# Designing a minibinder against FliT

The target was the flagellar protein FliT from an unclassified Halomonas.

Target sequence: MTPVENVVAAYEKLLAHSTSRLALAREGHWAQLAQQEADYLAEVESLKTLEARYQRAIEGNTAGVRRKAALIERILKQDRQIQQLAASHRDELRDLMDDSRHRRDLSKLYSAGAGIPSDNQGLR

Starting binder: MIKEIFDKLSEEEKEAIEKILKIADKAKKEHSGVYFRALLALFAAIGIMAEGNYSPKEIVKEFEKSVNEFKKILKLR

Predicted complex (target, then binder):
């Protein structure tokens, strides 16, 4: 393989891994995603090293530069999608935590004899 | 689903999740990449809590270890 072909092939491999990561996030397989994250980051670092080694060859190849940019754009878009899914999942968890604390506080109030019924009775 | 898992957790386990969320929020101020990975570790920790094989204190410790590992990886940039 030429230097440019090696770099493009490495970006194509990273995109394949990124696509698998997005699928895990969409399916809610967060533990599996977490377990492989160090490997994904190591792949990113290895690719940066490879790119630095072949920087001149890439800069002289207009088609290679454009292909690389297209692959990077797709990877970054998928990363944004994964982060959005994680943020939504966190917001759901935060709402559950806030609701649970609220119910606990009301239970303590009722145990102390304050006696104020909650709209939350039995709806969950 | 996270609601079904959450509803089965003890009060001690829910308190551990609160501690983990605060740690993740602190990581957000340091680096967005660390924050994202802290969220992944949090979601994994909730699944592990639901299995019931580990104490809440052990899970908080493993979470902190995971966050520290990601800080090391991302600082090598």
């Amino acid at each position: 393989m030429t230097p440019v072909e090696n770099v493009v092939a490495a970006y194509e491999k990273l995109l394949a891994h990124s696509t698998s990561r997005l699928a895990l996030a969409r399916e809610g397989h967060w533990a599996q995603l977490a377990q492989q994250e160090a490997d994904y980051l190591a792949e990113v670092e290895s690719l940066k090293t490879l790119e630095a080694r072949y920087q001149r060859a890439i800069e002289g190849n207009t088609a290679g530069v454009r292909r690389k940019a297209a692959l990077i754009e797709r990877i970054l878009k998928q990363d944004r999608q994964i982060q959005q899914l994680a943020a939504s999942h966190r917001d759901e968890l935060r709402d559950l935590m806030d609701d649970s604390r609220h119910r606990r506080d009301l239970s303590k109030l009722y145990s102390a004899g304050a006696g104020i019924p909650s709209d939350n009775q039995g709806l969950r | 689903m996270i609601k079904e898992i959450f509803d089965k957790l003890s009060e001690e386990e829910k308190e551990a999740i609160e501690k983990i969320l605060k740690i993740a929020d602190k990581a957000k101020k340091e680096h967005s990449g660390v924050y994202f990975r802290a969220l992944l570790a949090l979601f994994a920790a909730i699944g592990i809590m639901a299995e019931g094989n580990y104490s809440p204190k052990e899970i908080v410790k493993e979470f902190e270890k995971s966050v520290n590992e990601f800080k090391k990886i991302l600082k090598l940039r």

All structures and binding effects here were computed, not measured, and may be mistaken.

## Helices 3 and 4 opposite target E37 and I82

In the presence of R37M and L76F, predicted binding appeared diminished. Binder R37 had formed a salt bridge with target E37, despite lying near target R21. Methionine removed that repulsion and reached target L41, but probably gave up more in the bridge. Loop position 76 had no stable contact either way.

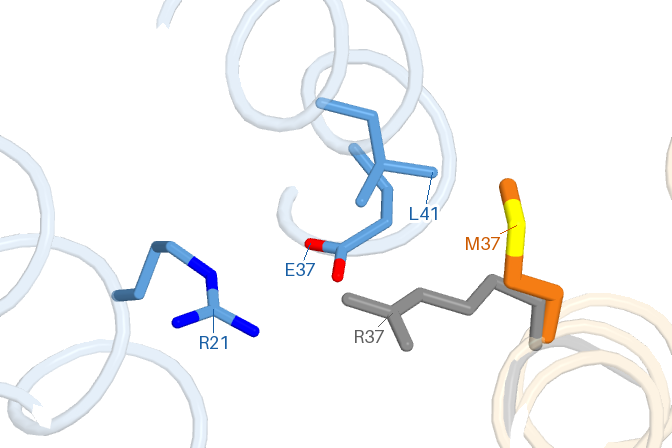
R37M, with the old side chain gray, the new one orange, and target R21, E37 and L41 blue. Only one of the repeated predictions is pictured each time, with dashes for its possible hydrogen bonds; the description keeps to bonds found in a majority of the models.

According to the prediction, A44M with F70K made the binder far worse at holding the target. Methionine traded alanine's contact with target A31 for A34 and Q35. Lysine lost the ring's contact with target E37 despite its complementary charge, and binder R37's salt bridge vanished too. Either replacement could have been responsible.

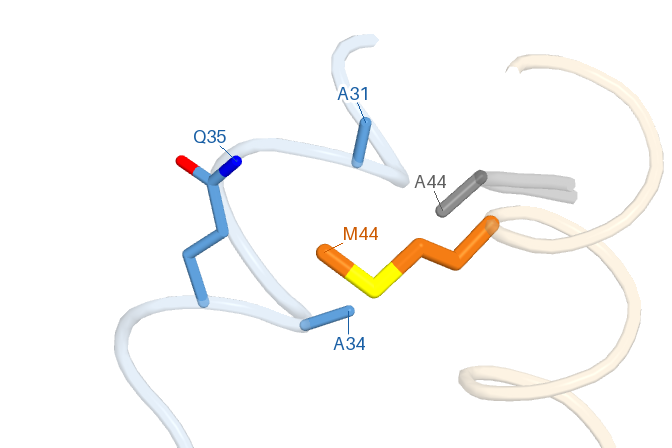
A44M beside target A31, A34 and Q35.

The binder was altered by K3E and F36V, and its modelled grip loosened greatly. Position 3 still touched target L96. Binder F36 had spanned target I82, Q83 and A86, whereas the shorter valine reached only Q83, making the missing ring the likelier cause.

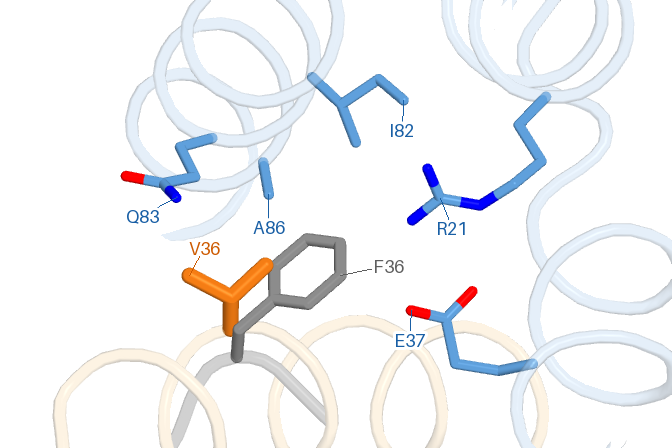
F36V with target R21, E37, I82, Q83 and A86.

In silico, L40I with F70Y raised affinity, and this variant replaced the starting design as the current lead. Isoleucine kept leucine's partners, target W30, L33, A34 and E37. Tyrosine extended position 70's reach from target E37 to A38 and L41. That broader coverage may have helped, though neither replacement was tested alone.

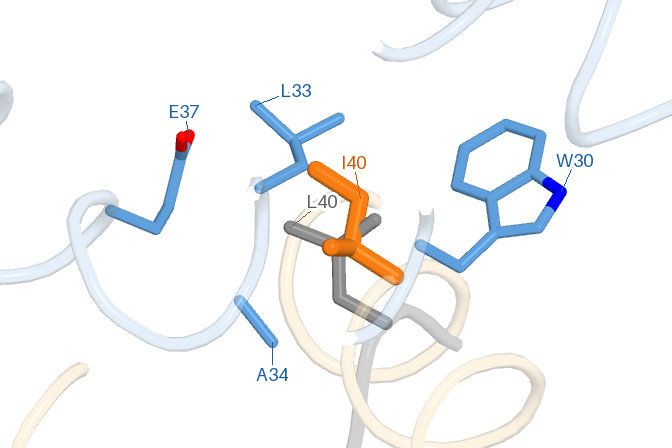
L40I against target W30, L33, A34 and E37.

Once F36Y, I40L and Y70F were in the sequence, predicted affinity was far lower. Binder Y36 touched target A86 as well as I82 and Q83, L40 kept the same partners, and F70 lost target A38 and L41. Because this variant also undid both earlier replacements, the effect of the new hydroxyl at 36 was unclear.

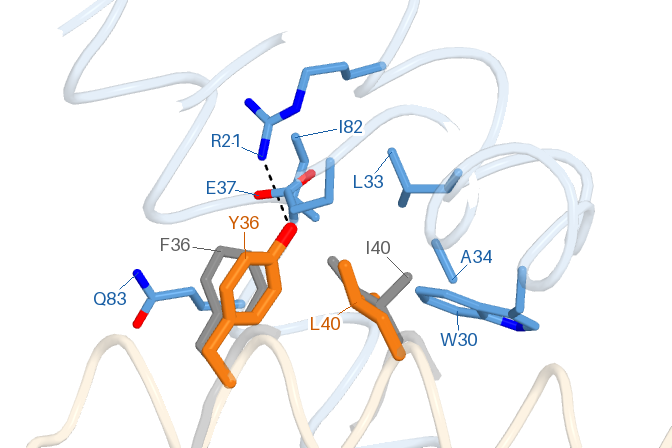
F36Y and I40L among target W30, L33, E37, I82 and Q83.

## Along the target helix from I82 to S100

With F6M, L39Q and Y70W present, computed binding appeared weaker. In binder helix 1, methionine retained target L93, L96 and M97 but lost S100. Glutamine at 39 lost target R90, while W70 kept tyrosine's partners. Removing a ring and making a nonpolar contact polar could both have cost something.

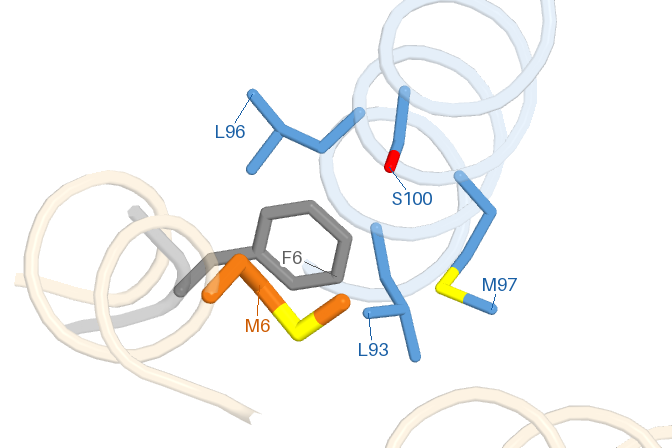
F6M facing target L93, L96, M97 and S100.

The prediction had F36Y, I40L and N53G making the binder much worse at holding FliT. Binder Y36 gained a hydrogen bond to target R21, L40 kept its neighbours, and loop position 53 stayed off the interface. These contacts did not explain the drop. Y70 was retained here, so suspicion fell on the two helix 3 replacements or glycine's flexibility.

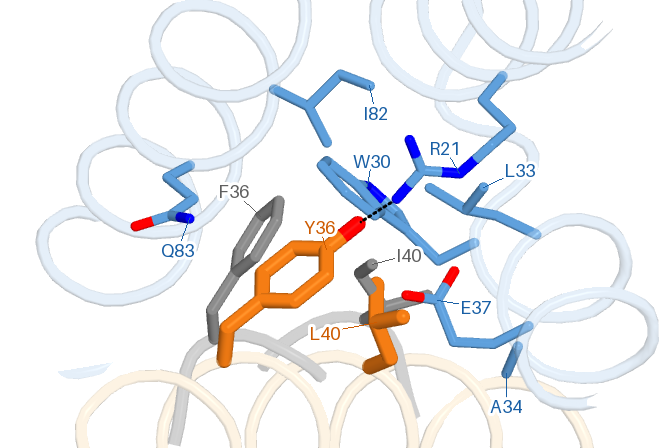
F36Y and I40L near target R21, W30, E37, I82 and Q83.

## The edge around target A38 and L41

The binder received I23E, H31N and E69D, and its predicted grip stayed about as it was. Binder positions 23 and 31 had no lasting contacts before or after. The shorter aspartate at 69 lost target A38, apparently a dispensable contact. None of these replacements was kept.

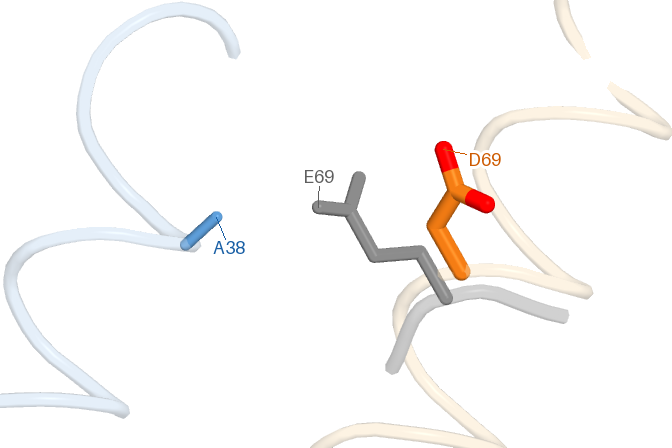
E69D beside target A38.

In silico, I40L, E62L and L74F left affinity essentially unaltered, and the current lead stood. Position 40 kept its partners, 62 remained out of contact, and F74 rested against target L41, which leucine had only grazed. Leucine at 40 thus seemed tolerable, pointing toward F36Y in the earlier losses, although compensation here was possible.

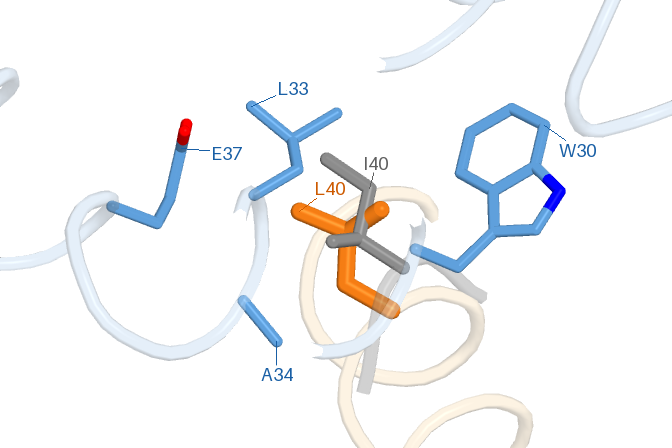
I40L with target W30, L33, A34 and E37.

## Target R90 to R104 and the G28 loop

Once L21E, G47Q and L74F were introduced, predicted affinity was higher, and all three entered the current lead. Binder L21 had touched only target L93. Glutamate lay along target R90, L93 and M97 and formed salt bridges with R90 and R101, suiting this arginine-rich stretch.

Where glycine had made no steady contact, binder Q47 leaned on target W30 and hydrogen-bonded to the backbone of G28, W30 and A31. F74 again met target L41. Since it had already appeared in a neutral variant, the new polar contacts were the likelier source of the gain.

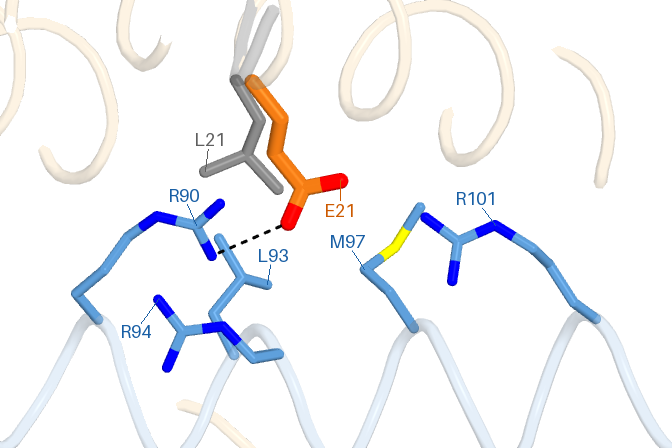
L21E among target R90, L93, R94, M97 and R101.

In the presence of I2N and E21W, modelled binding appeared largely unaffected, and neither was kept. Asparagine left target E92 and only brushed L96. Tryptophan gave up the salt bridges but covered target R90, L93, R94 and M97, so its broad surface may have substituted for charge pairing.

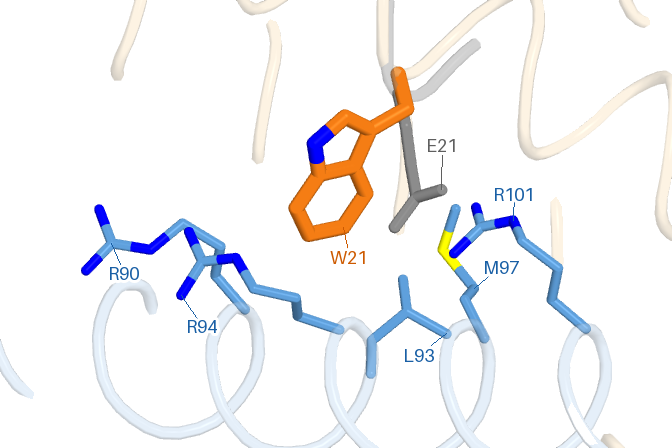
E21W over target R90, L93, R94, M97 and R101.

According to the prediction, F6Y with E11K made the binder neither appreciably better nor worse, leaving the current lead in place. Tyrosine preserved the ring's contacts with target L93, L96, M97 and S100. Lysine lost the salt bridge to target R104 and merely grazed L123, suggesting that this bridge contributed little.

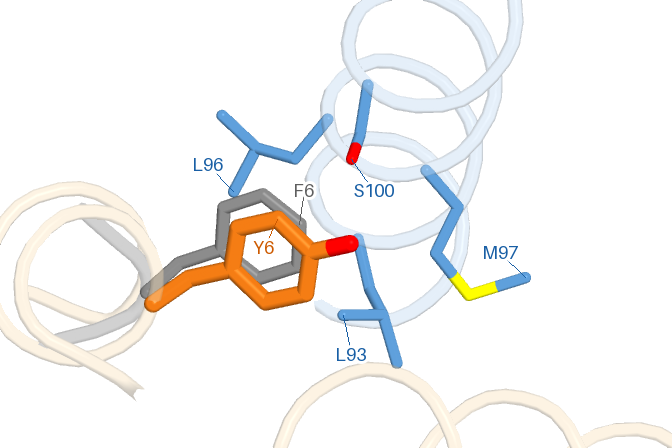
F6Y against target L93, L96, M97 and S100.

## Helix 3 between target W30 and A86

The binder was changed by F43W and A44S, which loosened its computed grip. Tryptophan added target L93 and a hydrogen bond to the A86 backbone, while serine stayed against target A31. The contacts offered no clear reason for the loss, though crowding or a partly buried hydroxyl was possible.

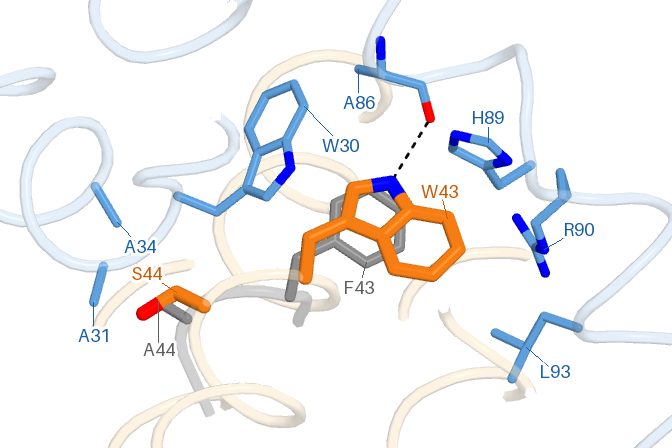
F43W and A44S with target W30, A31, A86, H89, R90 and L93.

In silico, A44V with I48V lowered affinity. Binder V44 touched target W30 as well as A31, and position 48 lost its faint contact with A31. Binder Q47 also lost its hydrogen bond to target G28, so the branched side chain at 44 may have hindered a close approach.

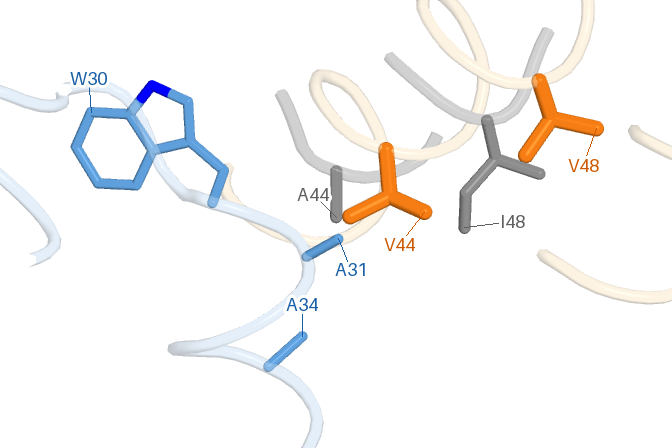
A44V and I48V near target W30, A31 and A34.

Once I40H and L42I were in place, expected affinity was far lower. Histidine lost target A34 and reached I82, I42 scarcely met target L93, and the binder shifted on FliT. A polar ring probably suited the nonpolar patch at target W30 and L33 poorly, although L42I may have contributed.

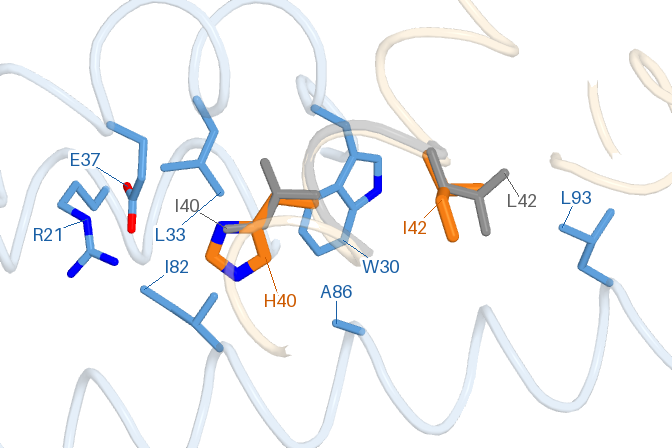
I40H and L42I among target W30, L33, I82, A86 and L93.

With E18Y, F43V and Y70I present, predicted binding appeared about the same, and the variant was not kept. Position 18 lost its salt bridges to target R101 and R104. Valine retained target W30, A86 and H89 but not R90, and I70 exchanged target E37 for A38 while keeping L41. New contacts from binder M1 and K14 may have offset the losses.

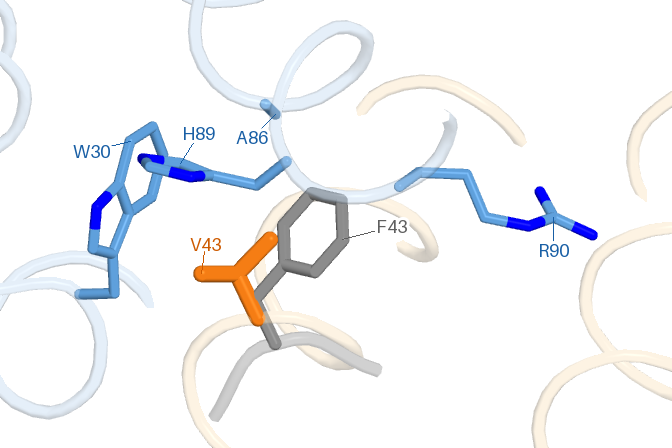
F43V facing target W30, A86, H89 and R90.

## The whole interface

The best design carried L21E, L40I, G47Q, F70Y and L74F, and was predicted to bind far better than the start, with a confidently modelled interface.

Final binder: MIKEIFDKLSEEEKEAIEKIEKIADKAKKEHSGVYFRALIALFAAIQIMAEGNYSPKEIVKEFEKSVNEYKKIFKLR

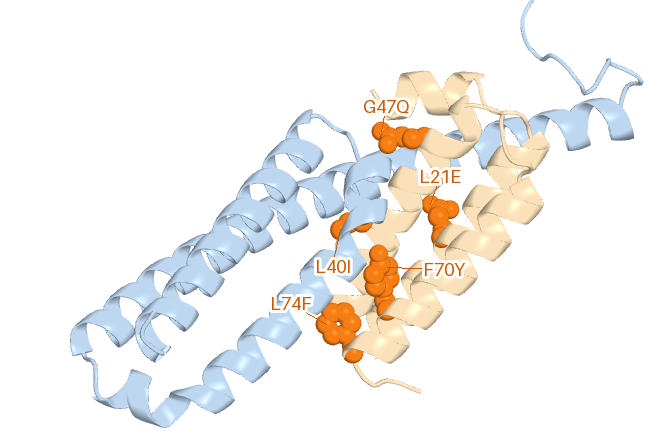
The final complex, with the target pale blue, the binder pale orange, and side chains that differ from the start as orange spheres.

The predictions favored a largely nonpolar face on binder helix 3: phenylalanine at 36 against target I82, Q83 and A86, aliphatic residues at 39, 40 and 42, and a small alanine at 44. Position 43 accepted phenylalanine or, in one combination, valine. On the flanks, they favored an aromatic ring at 6 over target L93 to S100, and sizeable side chains such as Y70 and F74 near target L41.

The favored polar groups had specific partners: binder R37 with target E37, Q47 with the backbone around target W30, and E21 with target R90 and R101, though tryptophan also served there. Replacements to avoid, all judged in combinations, were valine or tyrosine at 36, methionine at 37, histidine at 40, anything larger than alanine at 44, and lysine at 70. F6M, L39Q, L42I and F43W also deserved caution.